A binder for this site faced an awkward piece of chemistry: a surface where arginines, with charged tips on long, greasy stems, sat among exposed nonpolar side chains and glycine-containing loops. Charges are costly to bury without a partner, while nonpolar patches favor being covered. The target was carbon monoxide dehydrogenase subunit G from an unclassified Caldilineaceae bacterium, and the binder was a 70-residue helical miniprotein. Every structure here, and every verdict on binding, came from computation rather than experiment.

The target sequence: MEITGDVHLDYPQEDVWNALMDPEFVAKVIPGCDSLIPKDDPDTFASDLRIKIGPIRGKFKADVVRHGVEPMDRFVLDVSAKGPTGFMGGSGRIELEPDGIGTVLRYACTVNVGGRIARVGQRLVSTATKTVINRSLDGFRDELDATLRARVGTE

The starting binder: SAEELREQAINLIIAGYELELEAKIIIEKAKKSGKKLSKEQREEVRDTLQLAKNHFEYAKLVLEELKALQ

Predicted starting complex, target first:
Amino acid sequence: MEITGDVHLDYPQEDVWNALMDPEFVAKVIPGCDSLIPKDDPDTFASDLRIKIGPIRGKFKADVVRHGVEPMDRFVLDVSAKGPTGFMGGSGRIELEPDGIGTVLRYACTVNVGGRIARVGQRLVSTATKTVINRSLDGFRDELDATLRARVGTE
Amino acid sequence: SAEELREQAINLIIAGYELELEAKIIIEKAKKSGKKLSKEQREEVRDTLQLAKNHFEYAKLVLEELKALQ
Repeated sequence: MEITGDVHLDYPQEDVWNALMDPEFVAKVIPGCDSLIPKDDPDTFASDLRIKIGPIRGKFKADVVRHGVEPMDRFVLDVSAKGPTGFMGGSGRIELEPDGIGTVLRYACTVNVGGRIARVGQRLVSTATKTVINRSLDGFRDELDATLRARVGTE
Repeated sequence: SAEELREQAINLIIAGYELELEAKIIIEKAKKSGKKLSKEQREEVRDTLQLAKNHFEYAKLVLEELKALQ
């Protein structure tokens, strides 16, 4: 079960990359993400997630591992989250490509659920995951606008 | 579609009943062994029953959407 897509962003690749590499920026744009805190390794993170996806509700504690980092170009995130009635895991690839003065972000990810929450079925999980991705990307664009718009006004 | 919403609602209801059964099995095993439920088992039963309730609540929303299409 692989979910893929791409989105165009009206910002230079370096700006998009720097935002993706900043855990505080990323935590702001992911629905339900209360924190994204580096562990003893700067490419591993702990996160508290408040999840509300159909019948799945609760606090999940997640471990995030960032790897395959090619600066300005691509990286992979592996996520493992545990909650009261089950667990969720996944892997996501993000790749950036210049597009004129802007950037195309391409993503590919997989999500698996286990334990009692897996009874919700793969179709609902897939639909809900795509919704979360779309909201995250909308939030990402909005946060880029908020962060970078003032820069335009000072030139 | 109406057919997709109906299938979704049925699956949510079935999952809710299966979750209730799982919680009842935990309680029944404790009764047969003569042991009281541990704190962890009580929390597991509570959380599982809440998940079942969430399935039924979400199924109601799906059925309301289905009714609006008809």

In the starting model, the binder's first helix ran along the target's Arg116, Arg119 and Arg123. Its second helix also met target Arg116 and reached the loops carrying Pro55, Pro84 and Thr85. Each step changed the working design, meaning the best sequence up to that point.

The first step, A15S+E57K, was predicted to weaken binding severely. Binder Ala15, in the first helix, had rested against target Arg119, while Glu57, in the second, grazed target Arg57. The variant had no reliable docked arrangement, but a lysine facing an arginine, or a hydroxyl in a snug spot, could each have been costly.

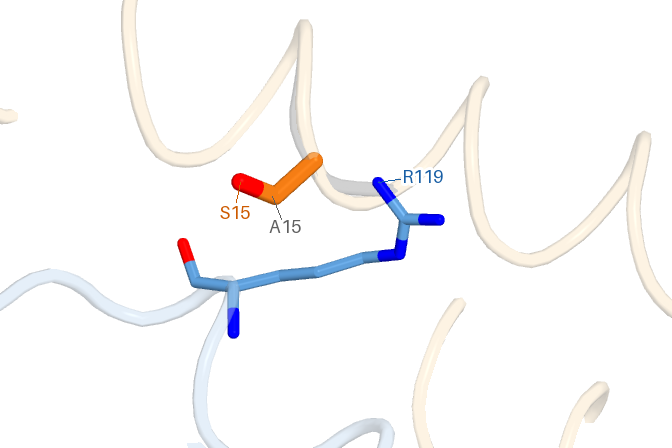
A15S beside target Arg119, overlaid on the earlier pose, with the old side chain gray, the new one orange and target residues blue. Dashes in these pictures mark polar contacts in a single prediction; a bond that most other predictions lack is treated as absent in the text.

Following E22L+N54D, predicted binding was sharply reduced. Binder Glu22 had formed salt bridges with target Arg116 and Arg119, and binder Asn54 had hydrogen-bonded to the backbone of target Pro55. Leucine has no charge, and aspartate cannot donate a hydrogen bond to a backbone carbonyl, so either loss might explain why no convincing complex formed.

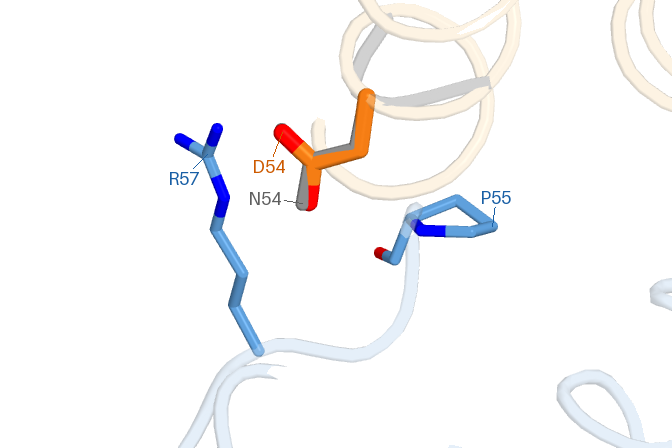
N54D overlaid on the earlier pose, near target Pro55 and Arg57.

The sequence containing I26Y+D47H was expected to bind far more loosely. Binder Ile26 had only brushed target Arg116, and Asp47 lay against target Pro84. Rings at these positions may have crowded the site, though without a dependable pose the cause stayed uncertain.

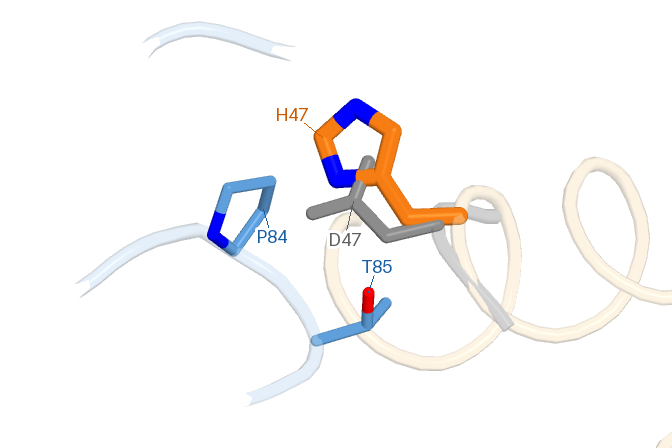
D47H overlaid on the earlier pose, near target Pro84 and Thr85.

The prediction for N11Q+T48I was stronger binding, and the pair entered the working design. Binder position 11 made no consistent contact before or after. In the second helix, Ile48 gave up threonine's hydrogen bond to target Arg116 but still leaned on that residue. Covering the arginine's stem may have been worth more than the polar bond, although the substitutions were not tested apart.

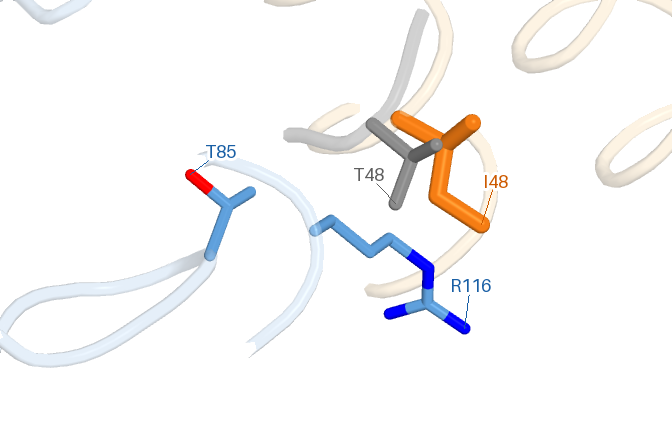
T48I beside target Thr85 and Arg116.

Following E44D+Y58F, modelled binding was reduced. The shorter Asp44 on the binder lost glutamate's salt bridge and hardly reached target Arg116. Phe58 kept tyrosine's contacts with target Gly54, Pro55 and Leu124. The visible damage was therefore at position 44, suggesting that an acid needs reach as well as charge, though the missing hydroxyl could also have mattered.

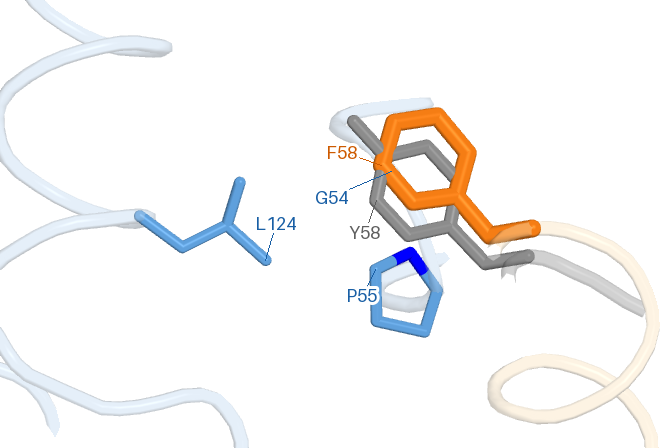
Y58F among target Gly54, Pro55 and Leu124.

The sequence containing E18K+E44F was predicted to bind much more loosely and had no credible pose. Binder Glu18 had paired with target Arg119, and Glu44 with target Arg116. One acid became a positive charge and the other a neutral ring, probably a poor trade opposite arginines.

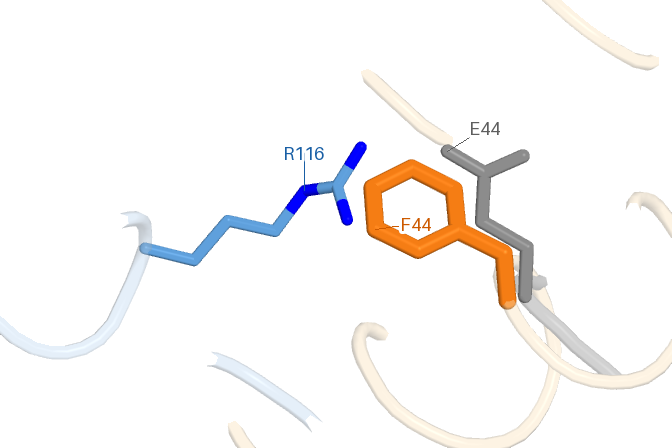
E44F overlaid on the earlier pose, beside target Arg116.

H55M+L61K was computed to strengthen binding and was carried forward. Binder His55 had lain against target Pro55; methionine kept that contact and also reached target Arg119 and Val120. A flexible nonpolar chain plausibly filled this space better than a polar ring. Position 61 had no lasting target contact either way, though an indirect contribution remained possible. Meanwhile, binder Leu12 eased away from target Pro55, and Glu22 lost its close packing on target Arg116 while keeping the salt bridge.

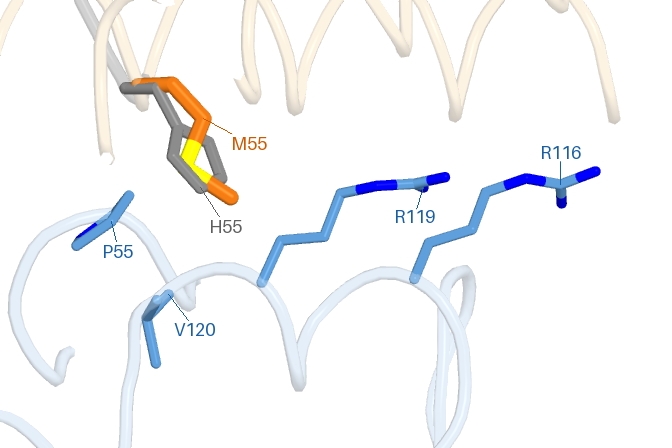
H55M among target Pro55, Arg116, Arg119 and Val120.

Following Q8N+Y58I, predicted binding fell steeply. Binder Gln8 had skimmed target Leu124, and the shorter asparagine lost even that. Ile58 still met target Gly54 and Pro55 but no longer reached Leu124. Both substitutions withdrew from the same nonpolar residue, suggesting that covering it mattered and that a ring spanned the gap better.

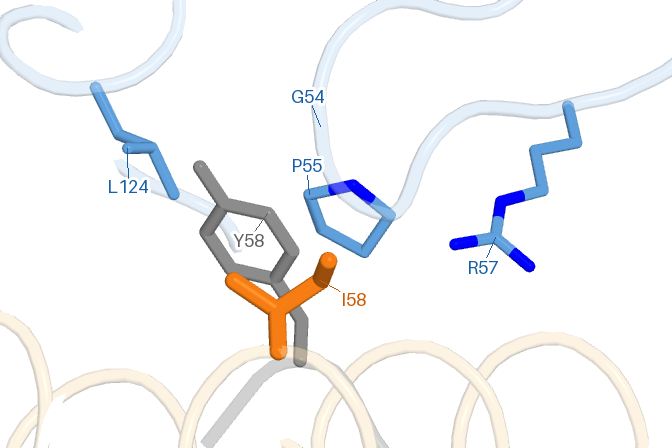
Y58I with target Gly54, Pro55, Arg57 and Leu124.

The sequence containing L12M+E57Q was expected to bind about as tightly as before and was not kept. Binder Met12 settled against target Val120, which leucine had only grazed, while Gln57 lost the salt bridge that Glu57 had by then formed with target Arg57. The effects may have cancelled, or both may have been small.

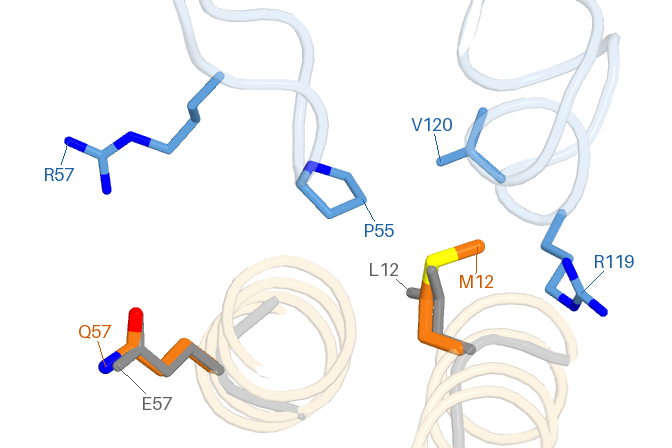
L12M and E57Q with target Pro55, Arg57, Arg119 and Val120.

The prediction for I48E+L51V was much weaker binding, with no trustworthy pose. Binder Ile48 had covered target Arg116, and Leu51, a helical turn away, had nestled against target Thr85, Arg116 and Ile117. Charging one position and shortening the other probably dismantled a nonpolar patch, even though an acid beside an arginine looks attractive on paper.

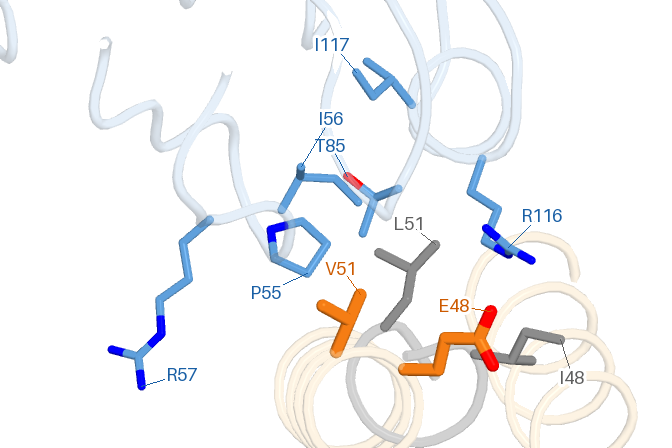
L51V and I48E with target Pro55, Ile56, Arg57, Thr85, Arg116 and Ile117.

Following A15Q+N54F, computed binding was greatly reduced and the docking became unreliable. Glutamine added bulk where binder Ala15 sat close to target Arg119. Phenylalanine could not make binder Asn54's hydrogen bond to the target Pro55 backbone. Crowding, the lost bond or both could have been responsible.

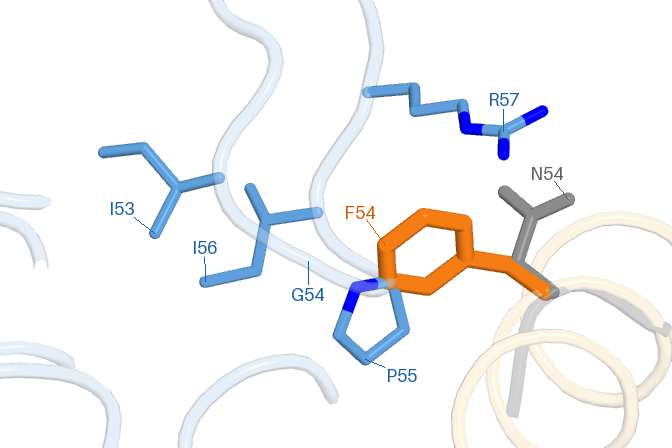
N54F overlaid on the earlier pose, with target Ile53, Gly54, Pro55, Ile56 and Arg57.

The sequence containing L19M+E57D was predicted to bind with essentially unchanged tightness, so the working design stayed. Binder Met19 lay on target Arg116 and Arg119 just as leucine had. Asp57 lost the salt bridge to target Arg57, and binder Met55 slipped off target Pro55. That bridge had now vanished twice at little apparent cost, so it was probably dispensable.

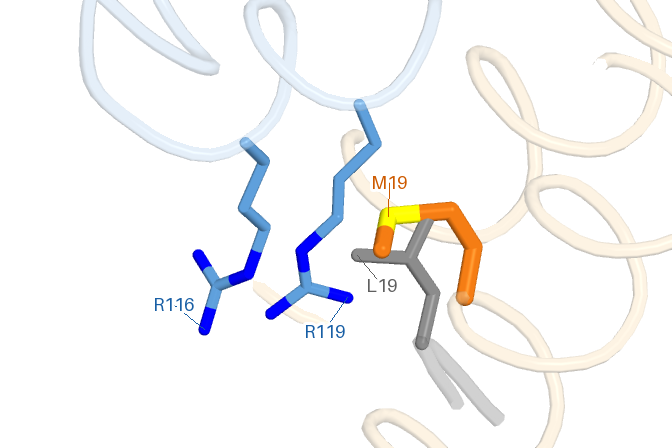
L19M beside target Arg116 and Arg119.

L51I+N54L was expected to weaken binding drastically, and no convincing pose emerged. Isoleucine matches leucine in size but branches nearer the backbone, which may have spoiled binder position 51's fit against target Arg116 and Ile117. Leu54 roughly preserved asparagine's shape without its ability to hydrogen-bond to the target loop.

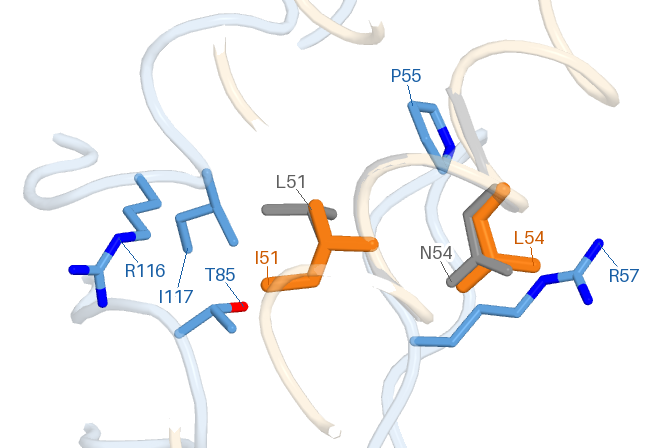
L51I and N54L overlaid on the earlier pose, with target Pro55, Arg57, Thr85, Arg116 and Ile117.

Following L51E+N54R, predicted binding was again far lower, without a dependable pose. Binder position 51 now carried a charge where leucine had covered target Ile117. Arg54 could donate hydrogen bonds, but it was probably too long for asparagine's place and brought positive charge near target Arg57.

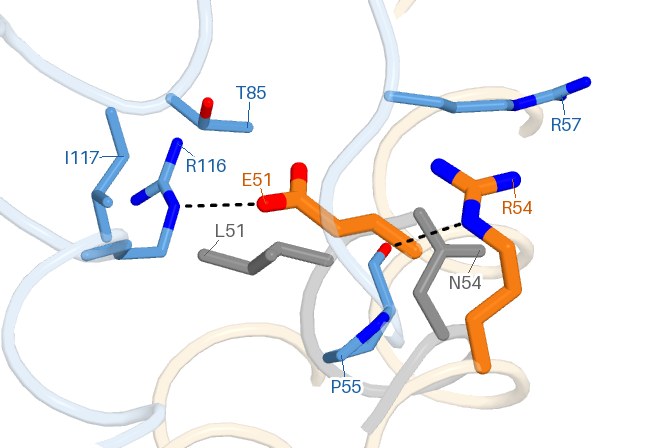
N54R and L51E with target Pro55, Arg57, Thr85, Arg116 and Ile117.

The sequence containing E18D+L51F was modelled as binding more loosely. Binder Phe51 kept leucine's contacts and added target Pro55 and Val120, but Asp18 fell short of the salt bridge to target Arg119. Either the wider contact failed to repay that loss or the ring was itself a strained fit. Touching more of the target did not ensure a better prediction.

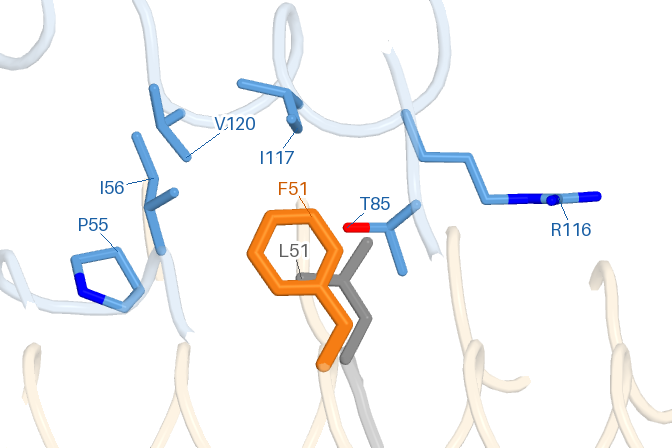
L51F among target Pro55, Ile56, Thr85, Arg116, Ile117 and Val120.

The prediction for I48S+L51I was far weaker binding, with the docking left unresolved. Serine removed most of the binder's nonpolar cover over target Arg116, while isoleucine reshaped the neighboring contact with target Ile117. As with I48E+L51V, disturbing both positions together seemed poorly tolerated.

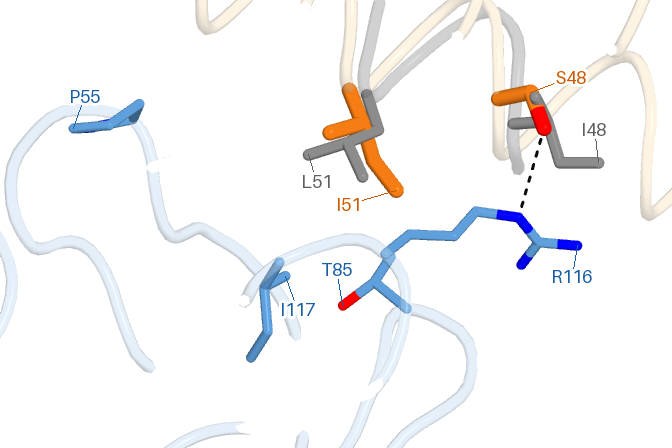
L51I and I48S with target Pro55, Thr85, Arg116 and Ile117.

Following Q11T+A15G, predicted binding was enhanced, and both substitutions joined the working design. Binder Thr11 lightly touched target Val120 as well as Arg119 and Gly121, which glutamine had already brushed. Gly15 had less contact with target Arg119 than alanine did. Binder Leu12 now packed against target Val120, while the Glu57 salt bridge disappeared. Smaller side chains may have let the first helix settle closer, despite glycine's usual cost to helix stability.

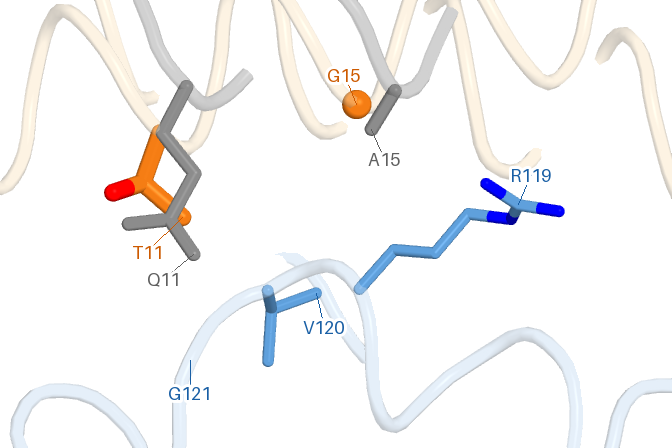
Q11T and A15G beside target Arg119, Val120 and Gly121.

The sequence containing L12E+L19M was expected to bind far more loosely and lacked a reliable pose. Binder Leu12 had been covering target Val120 and Leu124, unwelcoming neighbors for a carboxylate. Since Met19 had been tolerated against the target arginines in an earlier background, Glu12 was the likelier cause.

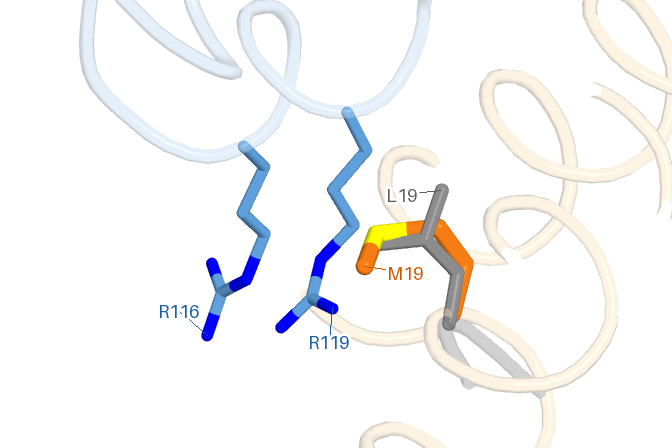
L19M overlaid on the earlier pose, beside target Arg116 and Arg119.

E22N+Y58F was predicted to weaken binding greatly. Binder Asn22 only brushed target Arg116 and Arg119, where glutamate had formed salt bridges, while Phe58 again kept tyrosine's contacts. Binder Glu4 also lost its bridge to target Arg123, and Glu44 its packing on target Arg116. Removing the charge at position 22 seemed the main injury, though Phe58 was never tested alone.

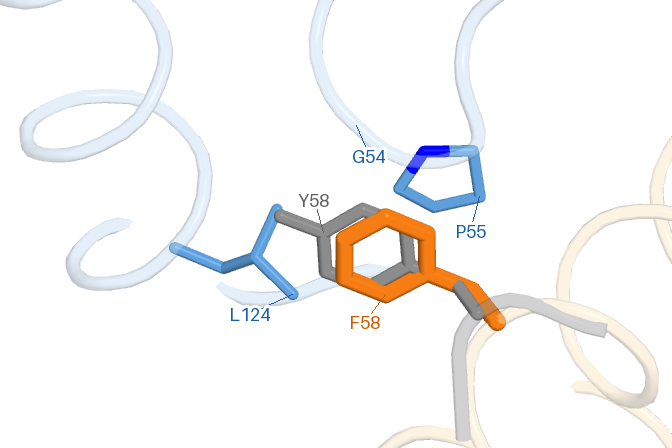
Y58F with target Gly54, Pro55 and Leu124.

The best design overall was thus the one made by Q11T+A15G. It differed from the start by N11T+A15G+T48I+H55M+L61K, had a confidently modelled interface and was predicted to bind far better.

Its sequence: SAEELREQAITLIIGGYELELEAKIIIEKAKKSGKKLSKEQREEVRDILQLAKNMFEYAKKVLEELKALQ

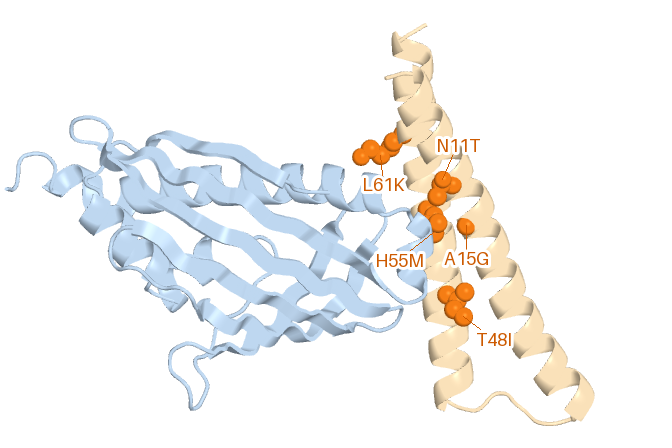
The final complex, with the target pale blue, the binder pale orange and side chains changed from the start as orange spheres.

Because substitutions came in pairs, the lessons for single positions are inferences. The predictions favored full-length glutamates at binder positions 18, 22 and 44 to pair with target Arg116 and Arg119, with Glu4 meeting target Arg123. They also favored nonpolar cover: binder Leu19 and Ile48 on the arginine stems, Leu51 against target Arg116 and Ile117, and Leu12 and Met55 around target Val120. At the target's Pro55 loop, they preferred binder Asn54 for its backbone hydrogen bond and Tyr58 for its reach to target Leu124. Small residues suited binder positions 11 and 15, while position 57 appeared fairly forgiving. The changes the predictions argued against were shortening or removing those key glutamates, putting charge at binder positions 12, 48 or 51, and replacing Leu51, Asn54 or Tyr58, even with close chemical relatives.